# Designing a Two-Helix Minibinder for a DUF2795 Domain

The target is a DUF2795 domain-containing protein from Actinomycetes, and the binder is a minibinder of 76 residues.

Target sequence: MASSAPDTRSKLLNTLLSKIEDDPYPSGTYMDLAEELLTPDDLPRYVEVLFAKVDGERFPSVTMLRRLQNLVS

Starting binder: SEEEEEEIEIEAEAETIKEIIRYLKEQYEILKKILKKLKENGGSPKLIKIAKRLLRKVKEAIEELEEELEEEEESS

Here is the predicted structure of the unmutated complex.
């Protein structure tokens, strides 16, 4: 039964998402790393994090919008 | 002359506003595609609501700047 093993990938992903959430201008490198760690189950939460960043800015950046576009496609 | 310098500044400001409008219009088009995909793929109602709000915010900004641009060109 493998259901209770620690998930290092998930813990690292949660750390990256926290850093992305805390930074007004998140690093493209951190977002690229988070996206490498995503599973399909993680994708909706990551998309919500990025939508929150974009929603909180006065005017969203084209770079962030293109990233979101690729993620939702 | 001061009149020539002022005219140059007005034209430079108008060009800057045009660049901002172009940038906002690109954002608007991307947001429309995002909203379309969220609706097609059964995206969460929360994300659809946020996308619609962002579209409205960007559209209102474009309209405001286009009005400002028209005023700049009329005042020259």
């Amino acid at each position: 039964m493998a259901s209770s093993a620690p998930d290092t990938r998930s813990k690292l992903l949660n750390t990256l998402l926290s850093k992305i959430e805390d930074d007004p201008y998140p690093s493209g490198t951190y977002m690229d790393l988070a996206e490498e760690l995503l599973t399909p189950d993680d994708l909706p939460r990551y998309v919500e994090v990025l939508f929150a960043k974009v929603d909180g800015e006065r005017f969203p950046s084209v770079t962030m919008l293109r990233r979101l576009q690729n993620l939702v496609s | 002359s001061e009149e020539e310098e002022e005219e140059i500044e007005i034209e430079a400001e108008a060009e800057t506003i045009k660049e901002i409008i172009r940038y906002l219009k690109e954002q608007y088009e991307i947001l429309k595609k995002i909203l379309k995909k969220l609706k097609e793929n059964g995206g969460s109602p929360k994300l659809i609501k946020i996308a619609k709000r962002l579209l409205r915010k960007v559209k209102e900004a474009i309209e405001e700047l286009e009005e400002e641009l028209e005023e700049e060109e009329e005042s020259s």

The structures here are computed models, and every statement about binding rests on computed interface scores, not on laboratory measurement.

## Helix 2 against E48 and F51

Trial 1 makes one change to the starting binder, L47H. L47 sits near the beginning of the binder's helix 2, where its nonpolar side chain rests against E48 and F51 of the target. The change is predicted to improve binding, so the H47 design becomes the running best, the design that the next trial modifies. H47 still lies against both target residues and adds a hydrogen bond to E48. A likely reason is that histidine offers the charged E48 a polar partner, which leucine cannot, while keeping contact with F51.

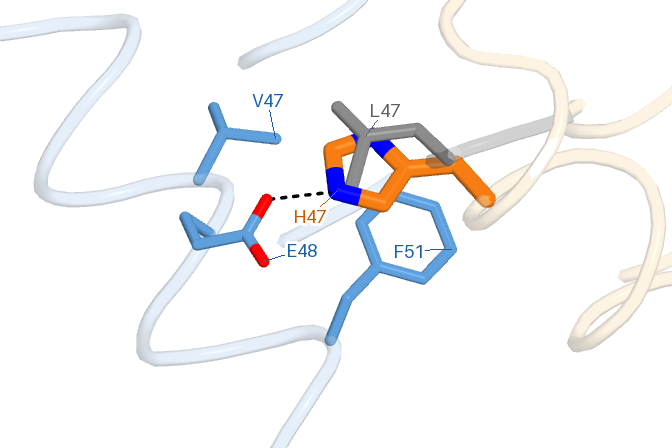
L47H, with the old side chain in gray, the new one in orange and target residues V47, E48 and F51 in blue. Only one of the repeated predictions is pictured each time, with dashes for its possible hydrogen bonds; the text counts only contacts that most of the models share.

Trial 2 stays at this position with H47Y. In the running best, H47 hydrogen-bonds to E48 and touches E48 and F51. Predicted affinity falls with tyrosine, and H47 is kept. Y47 reaches V47 as well as E48 and F51 of the target, but the hydrogen bond to E48 is gone. That loss may matter, though the contacts alone do not settle the cause.

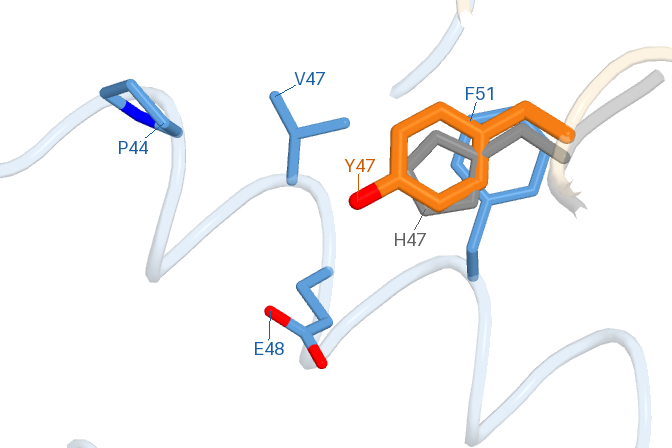
H47Y beside target residues P44, V47, E48 and F51.

## Near the starts of the two helices

Trial 3 tests A12M, early in the binder's helix 1. A12 has no steady contact with the target. Predicted affinity is essentially unchanged, and the running best stands. M12 finds no steady contact either, so a longer nonpolar side chain here probably has nothing on the target to work with.

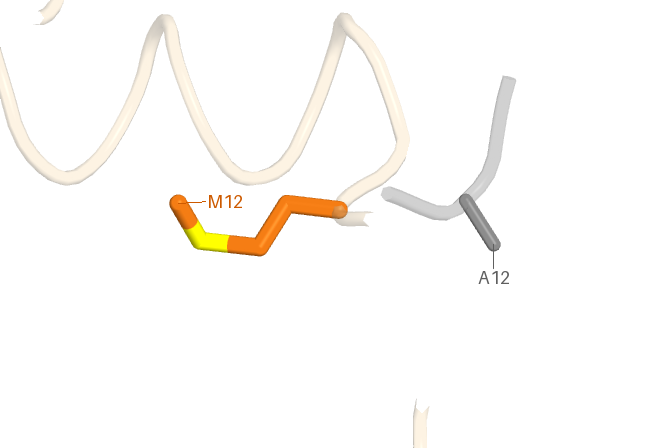
A12M, with the old binder laid onto the new pose and no target residue close enough to be drawn.

Trial 4 makes the change K46R at the start of helix 2, where K46 forms a salt bridge with the target's E48. The prediction is again level, and K46 stays in the running best. R46 forms the same salt bridge. Since lysine and arginine are both positively charged, either can plausibly serve opposite E48.

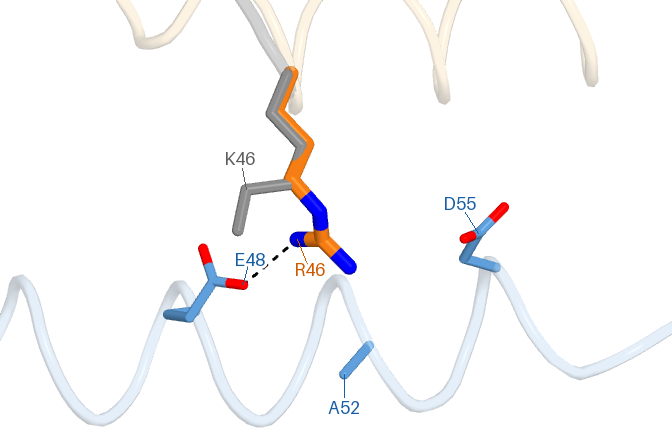
K46R beside target residues E48, A52 and D55.

## Both helices, from V62 to V72

Trial 5 combines four changes: Y23R, E26D, L38E and I50T. On helix 1, Y23 hydrogen-bonds to the backbone of V62 and lies against that residue, E26 touches V62 and forms a salt bridge with R66, and L38 only grazes F51. On helix 2, I50 contacts F51 and D55. Together the changes are predicted to impair binding, and none is carried forward. R23 and D26 now merely brush V62, and the salt bridge to R66 is lost. E38 contacts F51, T50 keeps both of its neighbors, I34 gains contact with F51, and N41 gains a hydrogen bond to the backbone of V72. The lost charge pairing is one possible reason, but four changes made at once cannot be told apart.

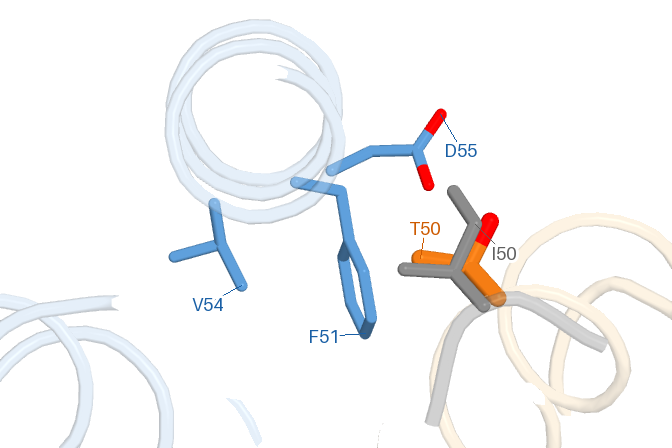
I50T beside target residues F51, V54 and D55.

Trial 6 makes the single change K37A, toward the end of helix 1, where K37 lies against V72 and S73 of the target. This is predicted to boost binding, and A37 joins H47 in the running best. A37 gives up S73 but keeps V72. Elsewhere in the binder, L38 now rests on F51, and N41 hydrogen-bonds to the backbone of V72. A small nonpolar residue probably suits V72 better than a charged one.

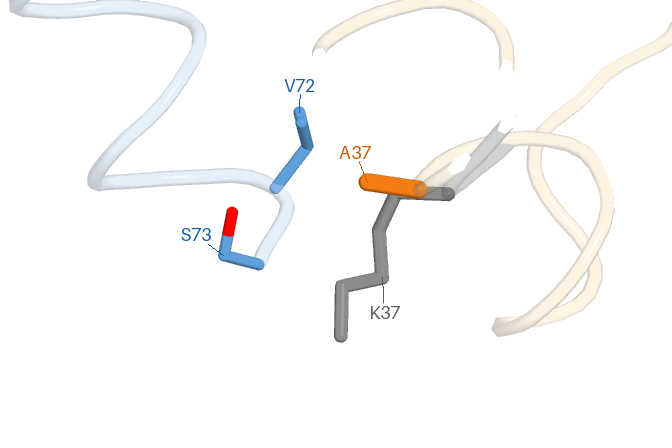
K37A beside target residues V72 and S73.

Trial 7 brings four changes: Q27R, A37Q, H47R and L54K. Q27 hydrogen-bonds to the backbone of P60 and touches L65; A37 lies on V72; H47 bonds to E48 and contacts E48 and F51; and L54, on helix 2, rests against V54 and P60. Predicted affinity falls steeply, and the running best is unchanged. The model no longer places the binder reliably, so there are no trustworthy new contacts to read. The set adds three positive charges, but nothing shows which change, if any single one, is responsible.

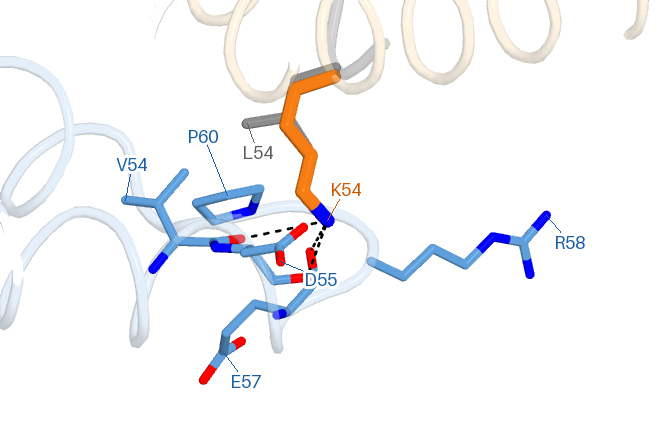
L54K beside target residues V54, D55, E57, R58 and P60.

Trial 8 pairs L24F with L38N, both on helix 1. L24 rests against F59 of the target, and L38 against F51 and V72. The pair is predicted to diminish binding, and both leucines stay. F24 still contacts F59, whereas N38 only skims F51 and V72. I34 gains contact with F51, while I30 loses V62. Polar asparagine is probably a poor match for two nonpolar neighbors, although L24F may also contribute.

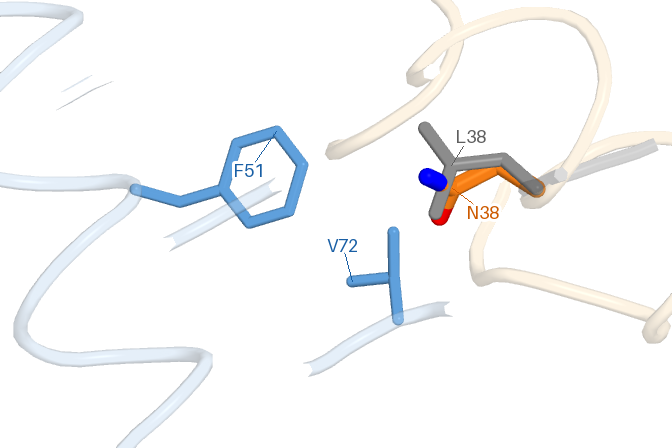
L38N beside target residues F51 and V72.

## Position 47 and the middle of helix 1

Trial 9 returns to position 47 with H47E, replacing the histidine that bonds to E48 and touches E48 and F51. Predicted affinity drops, and H47 remains in the running best. E47 contacts only F51. K46 loses its salt bridge with E48, and I30 loses V62, while I34 picks up F51. The likely reason is charge: a glutamate here puts a second negative group near the target's E48.

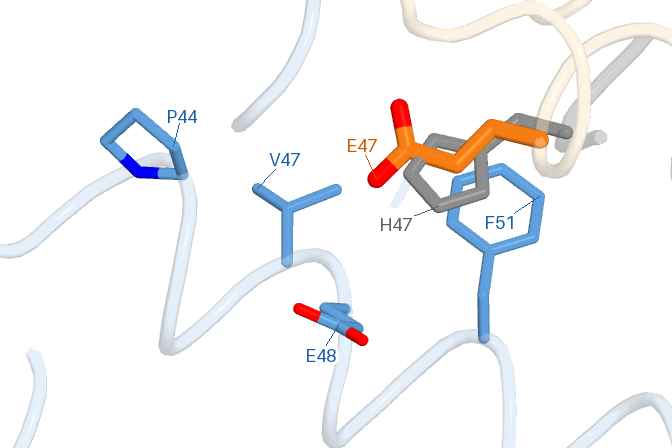
H47E beside target residues P44, V47, E48 and F51.

Trial 10 joins I30A to K46N. I30, midway along helix 1, spreads over V62, L65, R66 and Q69 of the target, while K46 holds its salt bridge with E48. The two changes together are predicted to impair binding, so neither is kept. A30 barely reaches L65 and Q69, and N46 has no steady contact. The smaller side chain and the lost positive charge each offer a plausible reason, and the trial cannot separate them.

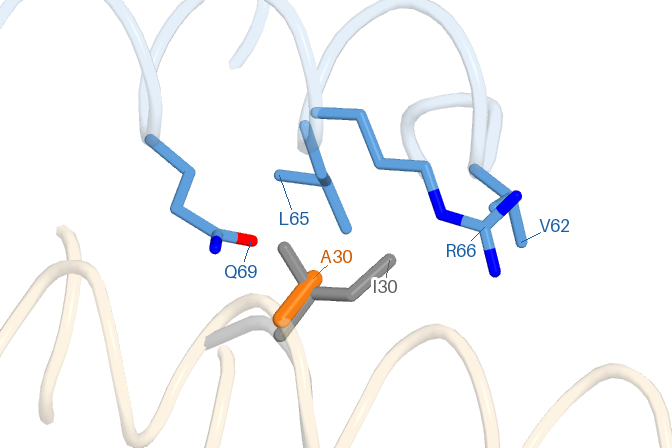
I30A beside target residues V62, L65, R66 and Q69.

Trial 11 puts four changes on helix 1: Q27M, I30Y, I34F and A37Q. Q27 bonds to the backbone of P60 and touches L65; I30 covers V62, L65, R66 and Q69; I34 contacts L65, L68 and Q69; and A37 lies on V72. The predicted loss of affinity is large, and the running best stands. The binder's placement is again too uncertain for its contacts to be read. Swapping isoleucines for larger aromatic residues may disturb the fit, but that is only one possibility among four changes.

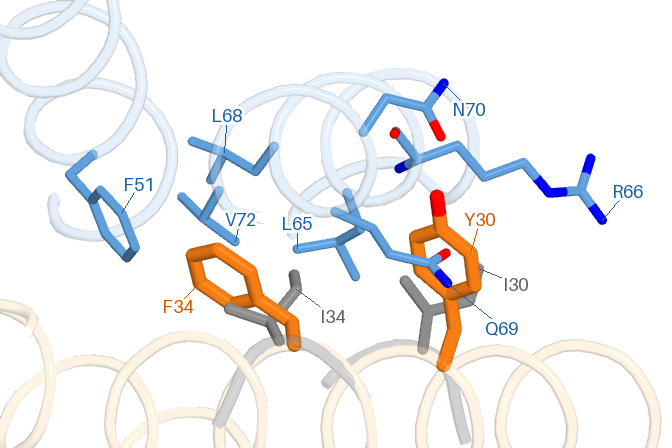
I34F and I30Y, with the variant laid onto the earlier design's pose, beside target residues F51, L65, R66, L68, Q69, N70 and V72.

Trial 12 tests L31F with K33H. On helix 1, L31 rests on L65 of the target and K33 on Q69. The pair is predicted to impair binding severely, and neither change is retained. Yet F31 touches V54 as well as L65, and H33 still meets Q69. The visible loss is I34's contact with L65, which seems too little to explain so large a fall.

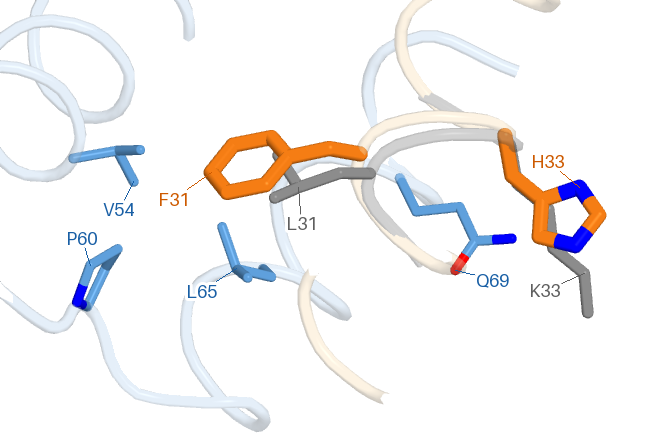
L31F and K33H beside target residues V54, P60, L65 and Q69.

## Helix 2 beside D55 and the P60 loop

Trial 13 makes two changes on helix 2, L54K and K57N. L54 lies against V54 and P60 of the target, and K57 hydrogen-bonds to the backbone of R58. Together they are predicted to boost binding strongly, and both enter the running best. K54 hydrogen-bonds to the backbone of V54, D55 and E57 while touching V54, D55 and P60; N57 rests against R58 without the old hydrogen bond. A positive charge near acidic D55 is a likely advantage, but the share owed to K57N is unknown.

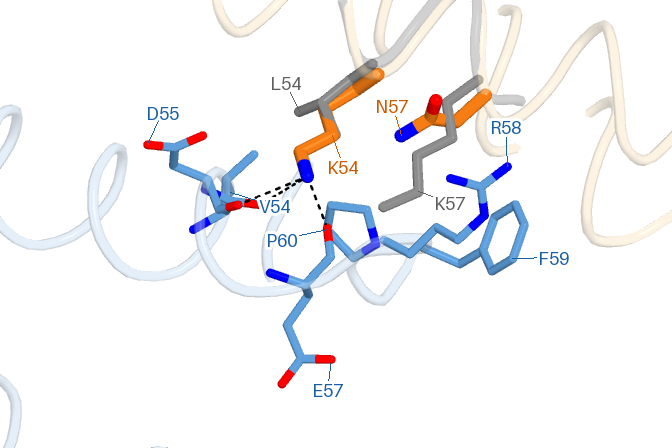
L54K and K57N beside target residues V54, D55, E57, R58, F59 and P60.

Trial 14 combines Y23S, Q27A, K46R and A61G. Y23 bonds to the backbone of V62 and lies against it, Q27 bonds to the backbone of P60 and touches L65, K46 pairs with E48, and A61, late in helix 2, rests on F59. Predicted affinity rises, and all four changes are carried forward. S23 hardly meets V62; A27 lightly touches P60, V62 and L65; G61 grazes R58 and F59; and R46 keeps the salt bridge. N57 gains a hydrogen bond to the backbone of R58, and E64 a salt bridge with R58. I30 loses V62, and K54 loses its bond to the backbone of V54. With gains and losses mixed, the contacts do not explain the improvement or say which change matters.

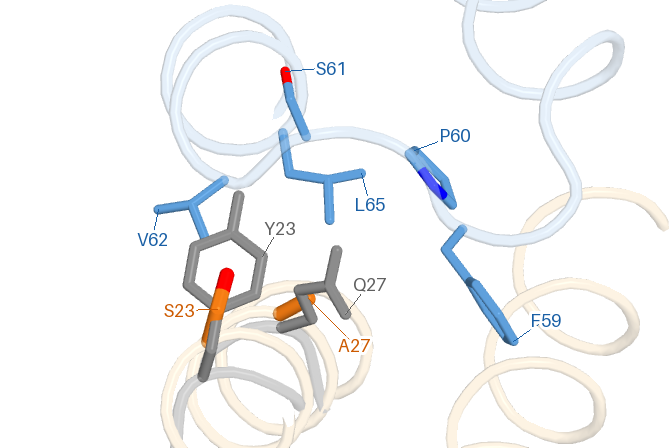
Q27A and Y23S beside target residues F59, P60, S61, V62 and L65.

Trial 15 pairs R53K with E64I on helix 2. R53 forms a salt bridge with D55 of the target, and E64 forms one with R58. The prediction barely moves, and the running best keeps R53 and E64. K53 preserves the pairing with D55, as expected of another positive residue, while I64 has no steady contact. The bond from E64 to R58 may therefore add little.

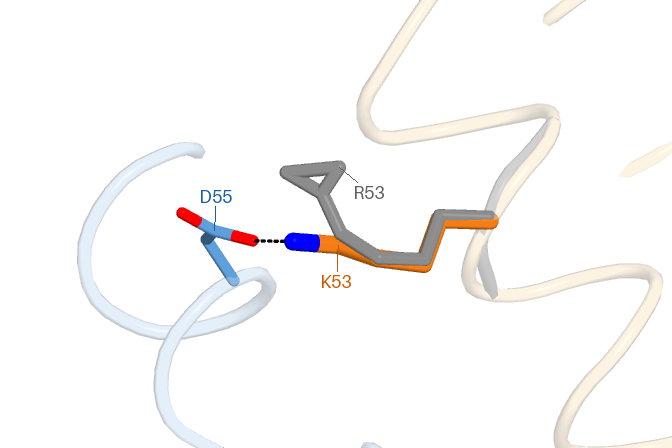
R53K beside target residue D55.

## Position 47 again, and both helices together

Trial 16 combines H47F with E64Q. H47 hydrogen-bonds to E48 and rests on F51, and E64 pairs with R58. Predicted affinity holds level, so H47 and E64 remain. F47 contacts V47, E48 and F51 of the target, and Q64 has no steady contact. The wider nonpolar contact of F47 may offset its missing hydrogen bond, though Y47 made similar contacts in an earlier design and was predicted to be worse than histidine.

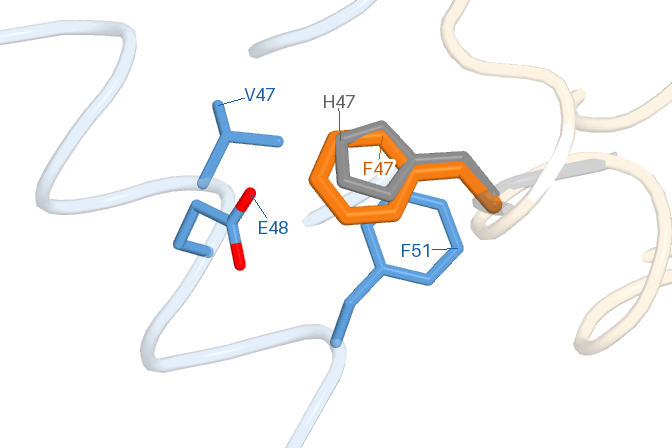
H47F beside target residues V47, E48 and F51.

Trial 17 makes four changes: E26D, A27Y, L38T and R53H. E26 touches V62 and pairs with R66, A27 lightly meets P60, V62 and L65, L38 rests on F51 and V72, and R53 pairs with D55. Together they are predicted to diminish binding greatly, and the running best is unchanged. Y27 bonds to the backbone of P60 and contacts P60, V62 and L65, but D26 and H53 have no steady contact and T38 only brushes its neighbors. I34 gains F51 and K54 a bond to the backbone of V54, while I30 loses Q69 and N57 loses R58. Losing two salt bridges is a plausible reason, though the changes cannot be separated.

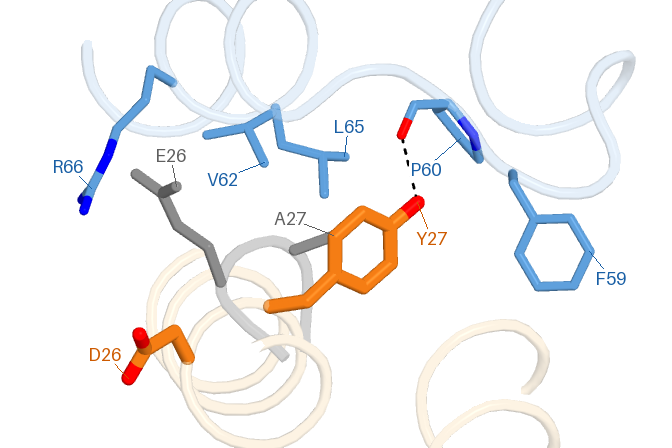
A27Y and E26D beside target residues F59, P60, V62, L65 and R66.

The overall best is the design from trial 14, predicted to bind far better than the starting binder. It carries Y23S, Q27A, K37A, K46R, L47H, L54K, K57N and A61G.

Best design: SEEEEEEIEIEAEAETIKEIIRSLKEAYEILKKILKALKENGGSPRHIKIAKRKLRNVKEGIEELEEELEEEEESS

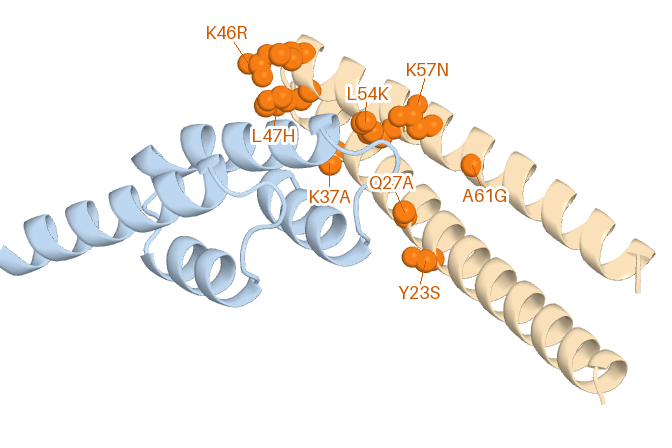
The whole final complex, with the target in pale blue, the binder in pale orange and the side chains that differ from the start as orange spheres.

## What this target wants from a binder

The predictions favor a nonpolar stripe on helix 1. L24 meets F59, I30 and L31 meet L65, I34 meets L65 and L68, and L38 meets F51 and V72. Every substitution tried along this stripe came in a group that was predicted to do worse, so keeping these residues is the cautious choice, though no single one is proven essential. At position 37, a small nonpolar alanine is favored over lysine beside V72.

Charge should complement the target. Position 46 favors lysine or arginine opposite E48, position 53 favors either one opposite D55, and E26 suits R66. The weaker groups that removed these charges or shortened E26 agree with this, but do not isolate it. K54, near D55, belongs to the most helpful pair of changes. E64 appears less important.

At position 47, histidine is favored over leucine, tyrosine and glutamate; phenylalanine held level alongside another change. The clearest thing to avoid there is a negative charge facing E48. Positions 23 and 27 tolerate small residues in the best design, even with fewer contacts, while position 12 offers little to gain. More contacts do not guarantee a better prediction, and changes made in groups deserve testing one by one.